The target is an RNA-binding protein from Pseudodesulfovibrio sp.

Target sequence: MPIPRIAISIRQPWAALVVLGLKDIENRTWKIPQRRIGWRVLIHAGKEIDANALSHARQPLNQAAADLATAKGIAPETYWRLARRWPQAFELGAIVGSVVLLGCTEGSISPWANQTPGIRHWRLVSALPLDKVRPCAGALGFFDPNKPPRFAERQGALV

Starting minibinder sequence: GERALIRKLGKLVEKNEKDKYKVRVLIIAVSIIAKNDLTDDQIEEIAKIIRKLDDGAKPSEVVKDLIKFLEKHGIKVDPNDPNYKAMMNLYKEQ

The two are predicted to dock like this:
């Protein structure tokens, strides 16, 4: 698999859950571009933590633990030990890992899927956390963390 | 190639999302492809194994073939990897 060159930003703690393989759906109002399906992409953790994250994450984490215990043989105690260490482990403003973009649907049955009409469910698989995170600025949509920001009138418009 | 097969597997996951055992097998196959530097011949072997699901094979039988593929090619899998544990759980189910 080629070295990933393209990133997408996700707020913490969701970025950590994604790269640890605990959150398999990213909820967006727009589809994965067709050319990106099957690609490994970098996960950039944004500078801000989602203020309501702990209360929202605990419900999907409980379901994810049950699913993991049933499907993958992971003990729930291992999962809860990881969850108790999260506030100290959140990196911000950095690339924290990578995933493969497997597909984009509506109506996913994952406990991580937001069921609001119009929400697209990006299935994320093959998560790989980085041992050493890579500080970088984020951007909207997909971006190349190795390139300087393009001049504003050329963002996404170059033909 | 690798990305072409991953895209086909992704379409199968989308098509079969309500069949959780098929989905688990498909995601296991994607992880094998995406975490290892496989040759084109090895990728084609995985594609043939996965096509057995279209022919009506049980997910447990397909997982058995994936385990044999890993052993045949000396591909080591972390026993703590959730996908490995899921593979072994599917292998045990009838």
């Amino acid at each position: 698999m080629p070295i990933p060159r393209i990133a997408i930003s996700i707020r913490q703690p969701w970025a950590a859950l994604v790269v640890l393989g605990l959150k398999d759906i990213e909820n967006r109002t727009w589809k994965i571009p067709q050319r990106r399906i099957g690609w490994r992409v970098l996960i950039h953790a944004g500078k801000e933590i989602d203020a309501n994250a702990l209360s929202h994450a605990r419900q999907p984490l409980n379901q994810a633990a049950a699913d993991l215990a049933t499907a993958k043989g992971i003990a729930p105690e291992t999962y809860w030990r990881l969850a108790r260490r999260w506030p100290q482990a959140f990196e911000l403003g950095a690339i924290v890992g990578s995933v493969v973009l497997l597909g984009c649907t509506e109506g996913s049955i994952s406990p991580w899927a937001n069921q609001t009409p119009g929400i697209r469910h990006w299935r994320l698989v093959s998560a790989l956390p980085l041992d050493k995170v890579r500080p970088c600025a984020g951007a909207l949509g997909f971006f190349d963390p190795n390139k300087p920001p393009r001049f504003a009138e050329r963002q996404g418009a170059l033909v | 190639g690798e990305r072409a097969l991953i895209r086909k597997l992704g379409k199968l996951v989308e098509k079969n999302e309500k069949d959780k055992y098929k989905v688990r097998v498909l995601i296991i196959a994607v992880s094998i492809i995406a975490k290892n530097d496989l040759t084109d011949d090895q990728i084609e072997e995985i594609a043939k194994i996965i096509r057995k699901l279209d022919d009506g094979a049980k997910p447990s039988e397909v997982v058995k073939d994936l385990i044999k593929f890993l052993e045949k090619h000396g591909i080591k899998v972390d026993p703590n990897d959730p996908n490995y544990k899921a593979m072994m759980n599917l292998y045990k189910e009838q």

All structures and outcomes described here are computed predictions for the binding interface, not measurements.

## Mutant 1

The binder mutant p.Val13Ile/p.Lys85Asn underperforms the starting design in silico by a wide margin. Val13, in the binder's first helix, rests against target Leu102 and Arg123, while Lys85, in helix 5, only grazes target residues 71–74. The mutant cannot be placed reliably on the target. Isoleucine may crowd position 13, but the two effects cannot be separated, and the starting design remains the running best.

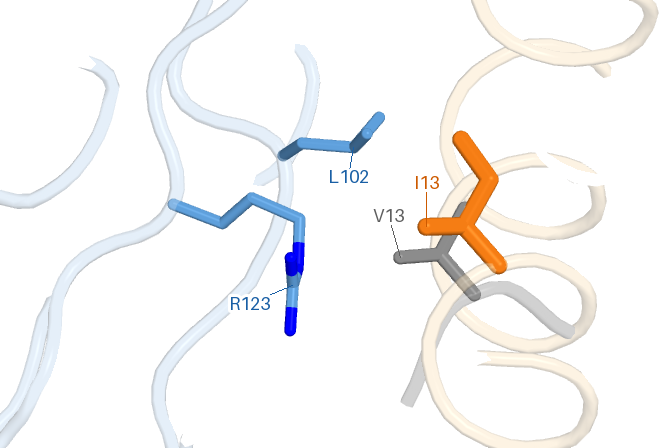
Close-up of p.Val13Ile with target Leu102 and Arg123, showing the old side chain in gray, the new one in orange and target residues in blue. Dashes in these pictures mark polar contacts in a single prediction; the text counts only contacts that most of the models share.

## Mutant 2

With p.Arg3Tyr/p.Ile6His, binding is predicted to weaken greatly. In helix 1, binder Arg3 lies against target Trp39 and Ile6 against Gly38. No dependable complex emerges, perhaps because rigid rings fit this strand less well than the aliphatic stretches they replace.

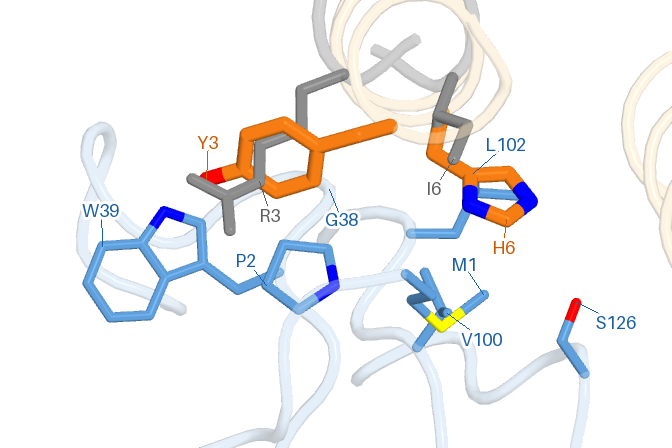
Close-up of p.Ile6His and p.Arg3Tyr near target Gly38, Trp39 and Val100.

## Mutant 3

The pair p.Glu14Pro/p.Lys35Arg is predicted to impair binding severely. Binder Glu14 touches target Thr105, and Lys35, in helix 2, lies along target Ser126 and Leu128. The mutant's placement is uncertain. Proline lacks a backbone amide hydrogen and could disrupt helix 1, though the bulkier arginine may also contribute.

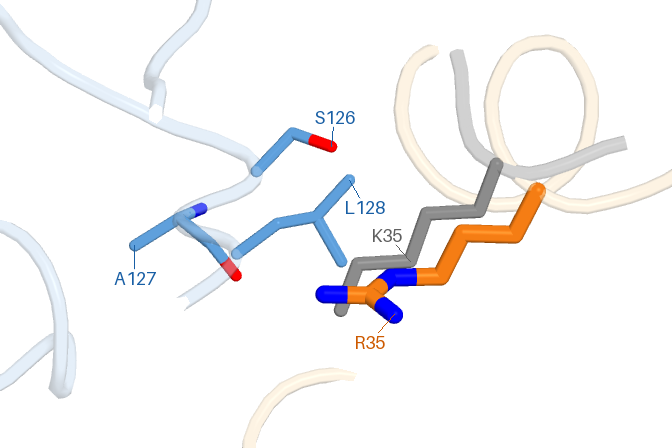
Close-up of p.Lys35Arg, laid onto the earlier pose, with target Ser126, Ala127 and Leu128.

## Mutant 4

In silico, p.Glu14Asn/p.Ala34Gly underperforms the running best. The shorter Asn14 only brushes target Cys104 and Thr105. Binder residue 34, in helix 2, goes from marginal contact to a backbone hydrogen bond with target Arg40. Binder Ile6 and Val30 gain contacts, but Glu2, Glu17 and Ala86 lose theirs with target Met1, Ile109 and Lys72, respectively, and the losses appear to dominate.

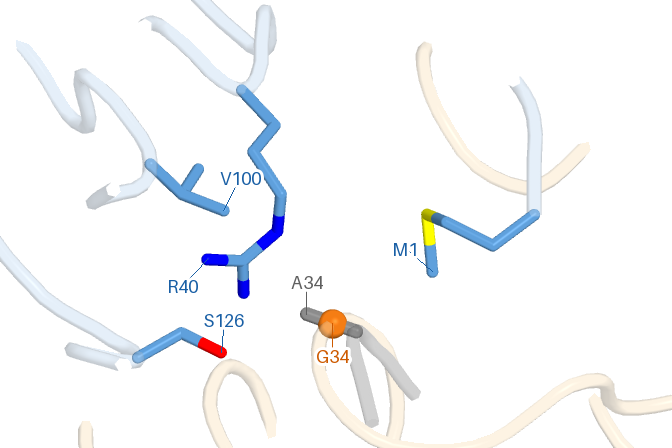
Close-up of p.Ala34Gly with target Met1, Arg40, Val100 and Ser126.

## Mutant 5

Introducing p.Ile6Trp/p.Arg7Val is predicted to weaken binding sharply. Binder Trp6 reaches target Val100 and Val125, and Val7 meets Gly38. Valine's side chain, however, cannot replace Arg7's hydrogen bonds to the backbone of target Arg35 and Ile37. The binder shifts, and its Glu17 loses hydrogen bonds to target Ser108 and Ile109. The new contacts seem to come at the expense of polar anchoring.

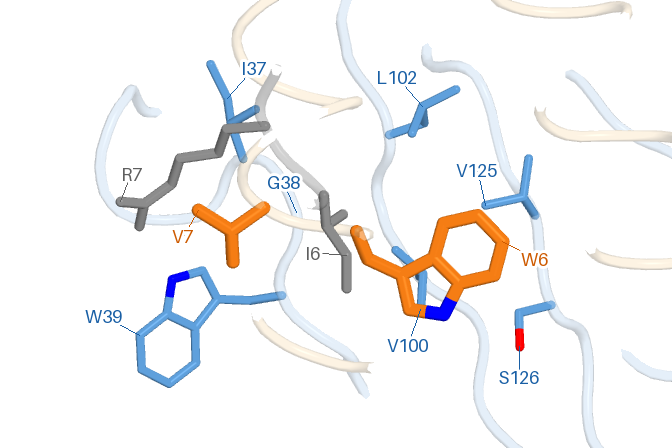
Close-up of p.Ile6Trp and p.Arg7Val near target Ile37, Gly38, Val100 and Val125.

## Mutant 6

The mutant p.Glu17Asp/p.Ala86Arg underperforms in silico. From a binder loop, Glu17 hydrogen-bonds to target Ser108 and the Ile109 backbone and forms a salt bridge with Arg123. Aspartate keeps the charge but is one carbon shorter and makes none of these bonds. In helix 5, Arg86 gives up alanine's contact with target Lys72 and merely skims Gly21. Either loss could matter.

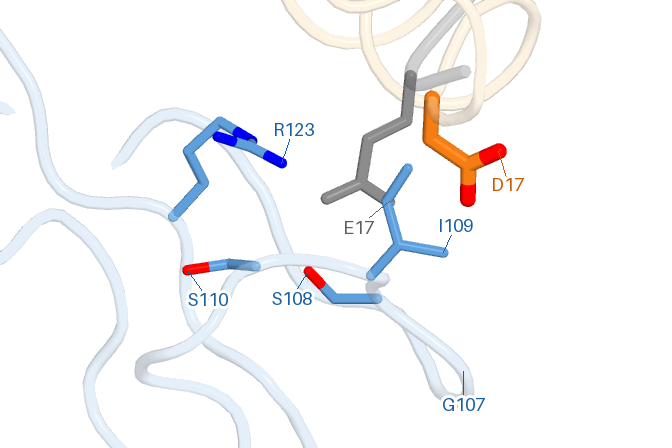
Close-up of p.Glu17Asp with target Ser108, Ile109 and Arg123.

## Mutant 7

Combining p.Glu17Ala/p.Ala34Lys is predicted to impair binding markedly. Binder Ala17 has no carboxylate to maintain the polar network. Lys34 reaches target Val100, but binder Glu2, Ile6 and Val13 lose contact with target Met1, Gly38 and Arg123, respectively. A long side chain at 34 may prevent helix 1 from settling.

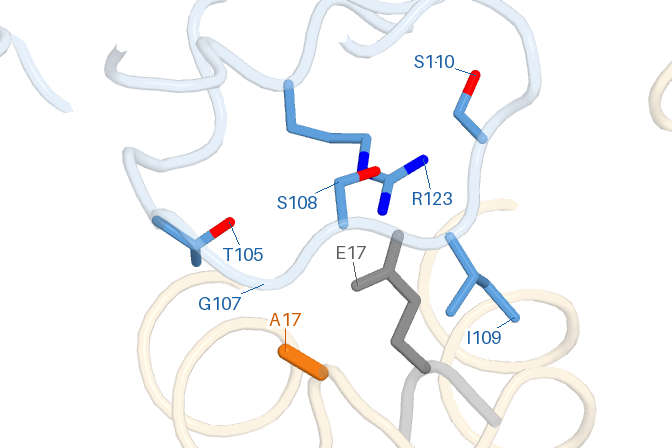
Close-up of p.Glu17Ala near target Thr105, Gly107, Ser108, Ile109 and Arg123.

## Mutant 8

For p.Arg3Ile/p.Glu17Asp, predicted binding is essentially unchanged. Binder Ile3 keeps the contact with target Trp39 and adds Met1 and Gly38, while Asp17 makes no lasting contact. The backbone of binder Ala34 also bonds to target Arg40, so that bond does not require glycine. These gains may offset the lost Glu17 network, which is evidently not indispensable. The starting design stays the running best.

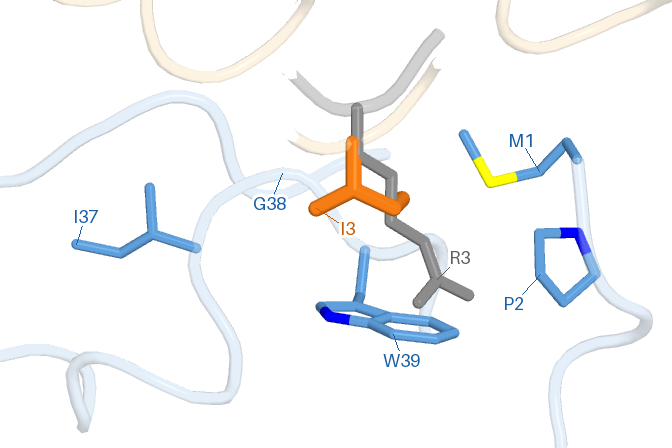
Close-up of p.Arg3Ile with target Met1, Gly38 and Trp39.

## Mutant 9

The mutations p.Ala34Met/p.Ala86Tyr leave the binder underperforming heavily in silico. Binder Ala34 sits near target Met1, Arg40, Val100 and Ser126, and Ala86 touches target Lys72. With both enlarged, no credible binding mode is found, suggesting that at least one site lacks room.

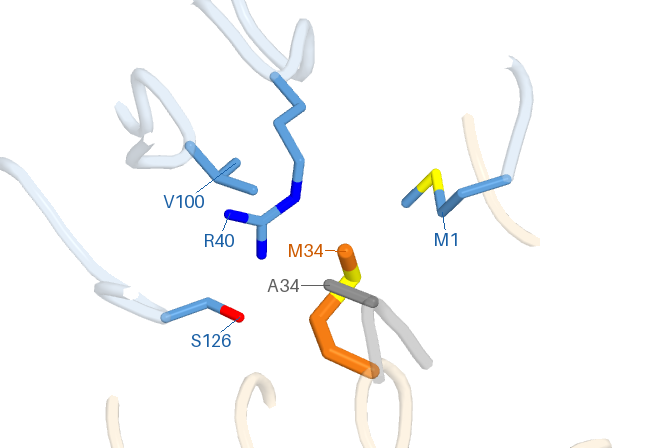
Close-up of p.Ala34Met with target Met1, Arg40, Val100 and Ser126.

## Mutant 10

Binding is predicted to weaken drastically with p.Ala34Arg/p.Pro82Val. Binder Pro82, in helix 5, originally rests on target Lys72 and Ile74; the mutant has no trustworthy placement. Arginine at 34 would bring bulk and positive charge close to target Arg40. Poor results with lysine, methionine and arginine point to crowding there, although each came with another mutation.

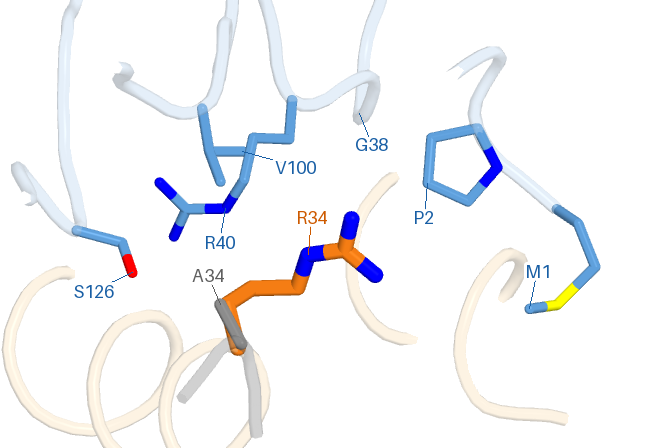
Close-up of p.Ala34Arg near target Met1, Arg40, Val100 and Ser126.

## Mutant 11

The mutant p.Lys18Tyr/p.Lys35Arg falls far short of the running best in silico. Binder Lys18, in a loop, only lightly contacts target Ile109, while Lys35 lies along target Ser126 and Leu128. As in mutant 3, the complex is not reliably modelled. Arg35 is common to both and may fit this loop poorly, but it is never tested alone.

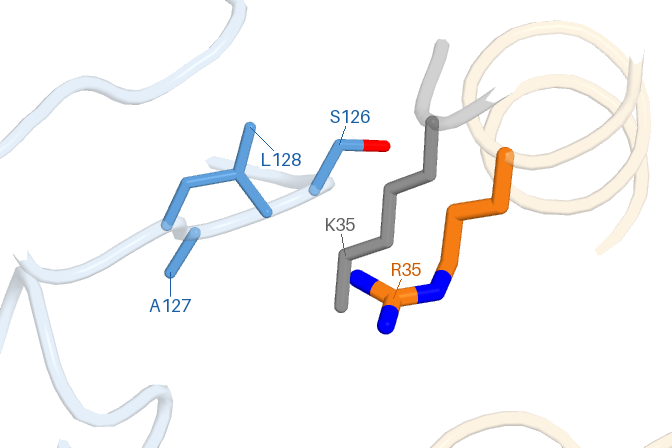
Close-up of p.Lys35Arg with target Ser126, Ala127 and Leu128.

## Mutant 12

The pair p.Pro82Ile/p.Lys85Ile is predicted to strengthen binding. Binder Ile82 trades proline's contacts for one with target Leu82. Binder Ile85, where lysine made little contact, nestles against target Ile74, Thr78 and Leu82. Branched hydrocarbon side chains plausibly suit this largely nonpolar patch.

Binder Arg24, Lys35 and Asn89 also gain hydrogen bonds to the backbone of target Ala71, Ala127 and Gly73, respectively, while binder Ala86 leaves target Lys72. Neither isoleucine can be credited alone, and both carry forward in the new running best.

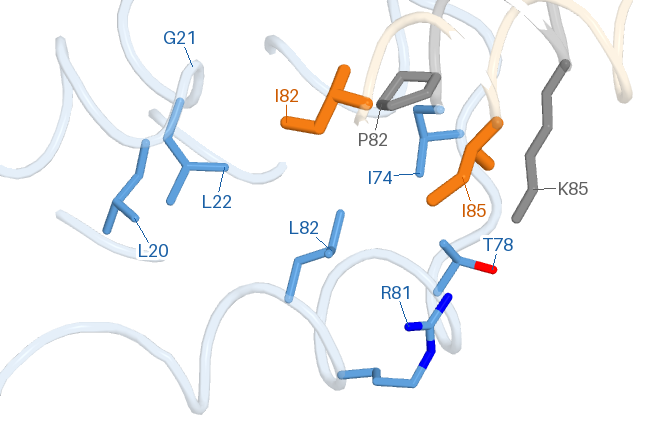
Close-up of p.Pro82Ile and p.Lys85Ile near target Ile74, Thr78, Arg81 and Leu82.

## Mutant 13

Against this new running best, p.Val13Leu/p.Glu17Ala underperforms badly in silico. Both original binder residues contact target Arg123, and Val13 also touches Leu102. Enlarging one while removing the other's charge may disturb that shared site, though the mutant's position is too uncertain to tell.

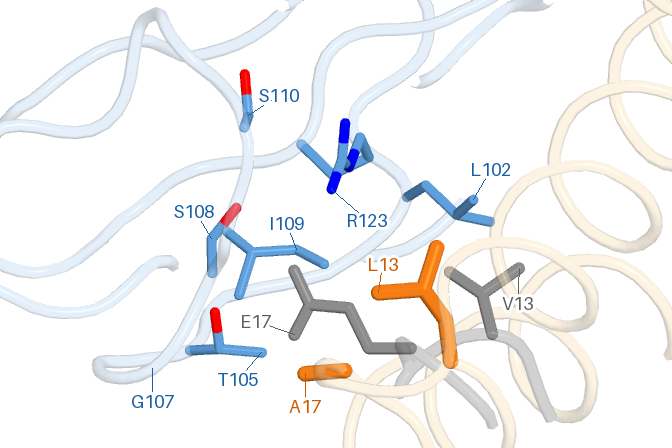
Close-up of p.Glu17Ala and p.Val13Leu near target Leu102, Ser108, Ile109 and Arg123.

## Mutant 14

A large impairment of binding is predicted for p.Gly10Asp/p.Glu17Ala. Binder Gly10, in helix 1, lies just within reach of target Leu102. Aspartate would put a charge beside that hydrophobic residue, while Ala17 forfeits glutamate's polar bonds. No convincing complex forms in the prediction.

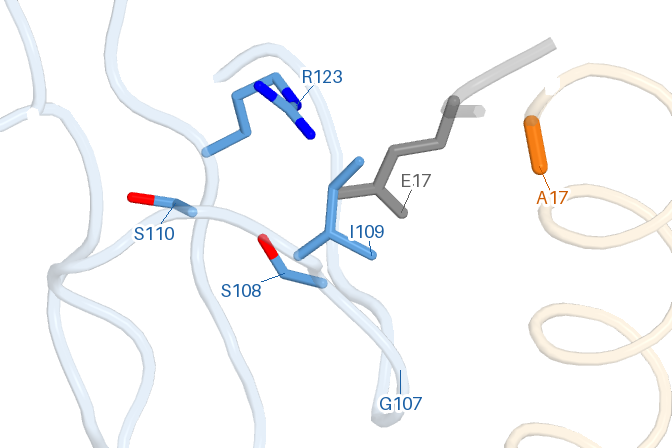
Close-up of p.Glu17Ala, laid onto the earlier pose, with target Ser108, Ile109 and Arg123.

## Mutant 15

With p.Val13Thr/p.Arg24Met, the binder strongly underperforms in silico. Binder Arg24, in helix 2, hydrogen-bonds to the backbone of target Ala71 and leans on Lys72. Methionine cannot donate that bond, and Thr13 would bring a hydroxyl toward target Leu102. Both are plausible costs, but the mutant has no dependable placement to confirm them.

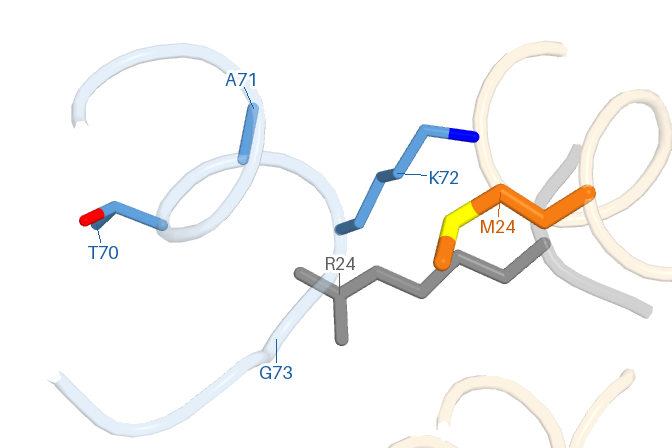
Close-up of p.Arg24Met, laid onto the earlier pose, with target Thr70, Ala71, Lys72 and Gly73.

## Mutant 16

The mutant p.Asn83Asp/p.Asn89Ala outperforms the running best in silico. In helix 5, binder Asp83 remains only loosely in touch with target Lys72 and now also brushes Ser126 and Ala127. Ala89 sits against target Gly73, replacing asparagine's hydrogen bond to that residue's backbone, and binder Arg24 loses its bond to target Ala71.

The contacts do not readily explain the gain. A negative charge near target Lys72 may help, as may alanine's preference for helices. Both mutations carry forward in the new running best.

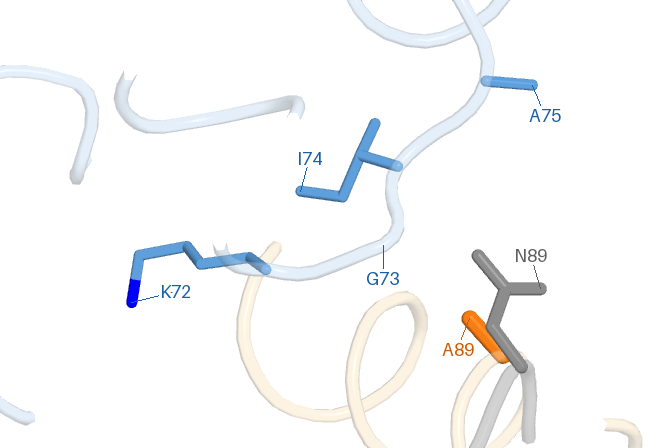
Close-up of p.Asn89Ala with target Lys72, Gly73, Ile74 and Ala75.

## Mutant 17

Adding p.Arg7Trp/p.Lys35Asn is predicted to weaken binding. Binder Trp7 still touches target Ile37 but lacks arginine's hydrogen bonds to the backbone of Gln34 and Ile37. Asn35 keeps target Leu128 and bonds to Arg40, yet loses the Ser126 contact and the Ala127 backbone bond. Even with a new bond from binder Ser31 to target Ser126, the exchange seems to favor the original long, flexible donors.

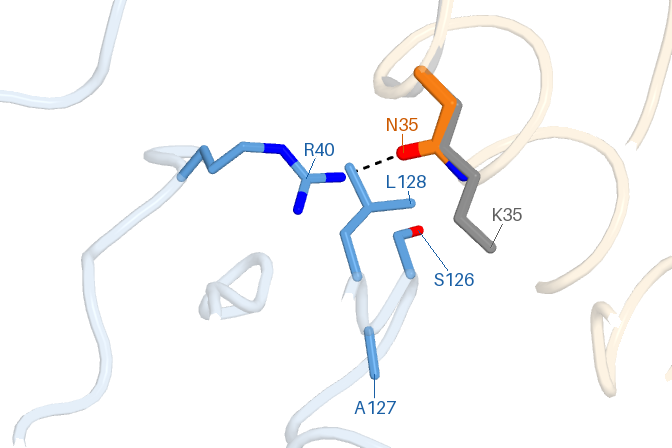
Close-up of p.Lys35Asn with target Arg40, Ser126, Ala127 and Leu128.

## Mutant 18

The pair p.Arg3Met/p.Glu17Gly is predicted to impair binding. Binder Met3 preserves arginine's contacts with target Gly38 and Trp39, while Gly17 has no steady contact. Binder Ala89 also leaves target Gly73, and Arg7 switches a backbone bond from target Gln34 to Arg35. Unlike Ile3 in mutant 8, Met3 adds no contact that might compensate for losing Glu17.

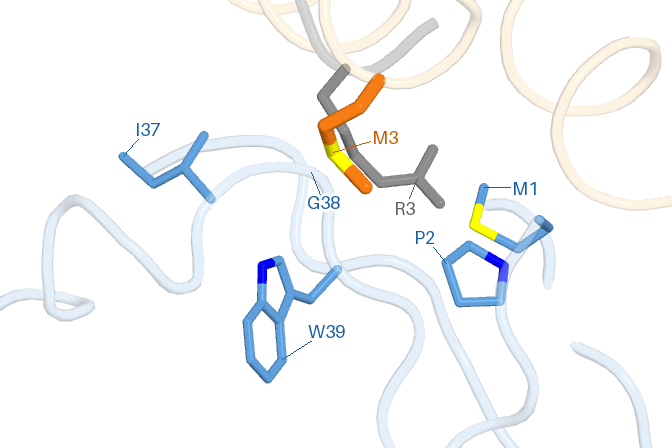
Close-up of p.Arg3Met with target Met1, Gly38 and Trp39.

## The final design and what the target wants

The overall best is mutant 16, carrying p.Pro82Ile/p.Asn83Asp/p.Lys85Ile/p.Asn89Ala, all in helix 5. It far outperforms the starting design in silico, and its interface is modelled with confidence.

Final sequence: GERALIRKLGKLVEKNEKDKYKVRVLIIAVSIIAKNDLTDDQIEEIAKIIRKLDDGAKPSEVVKDLIKFLEKHGIKVDPNDIDYIAMMALYKEQ

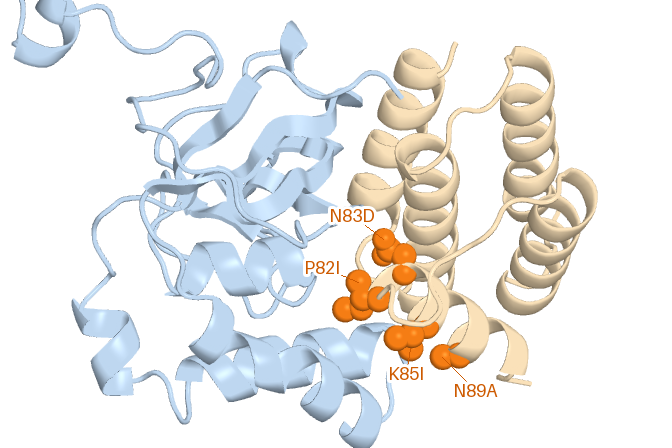
The whole final complex, with the target in pale blue, the binder in pale orange and side chains that differ from the start as orange spheres.

In helix 5, the predictions favor branched hydrophobic side chains at binder 82 and 85, which together cover target Gly21, Ile74, Thr78 and Leu82. Aspartate at 83 and a small alanine at 89, against target Gly73, are favored as a pair.

They also favor keeping long polar side chains: binder Arg7 for the backbone of target Gln34 and Ile37, Arg24 for that of Lys72, and Lys35 for that of Ala127. Binder Glu17 has the reach and charge for target Ser108, Ile109 and Arg123, and its loss is tolerated only alongside Ile3. Position 3 needs an aliphatic stretch against target Gly38 and Trp39. Binder Ile6, Val13, Ile27 and Val30 supply nonpolar contacts with target Gly38, Leu102 and Val125.

The predictions disfavor bulk at binder 34 and 86, rings at 3, 6 and 7, charge at 10, proline at 14, and replacing Val13 or Lys35, even conservatively. Because every mutant changes two positions, these cautions are inferences from pairs.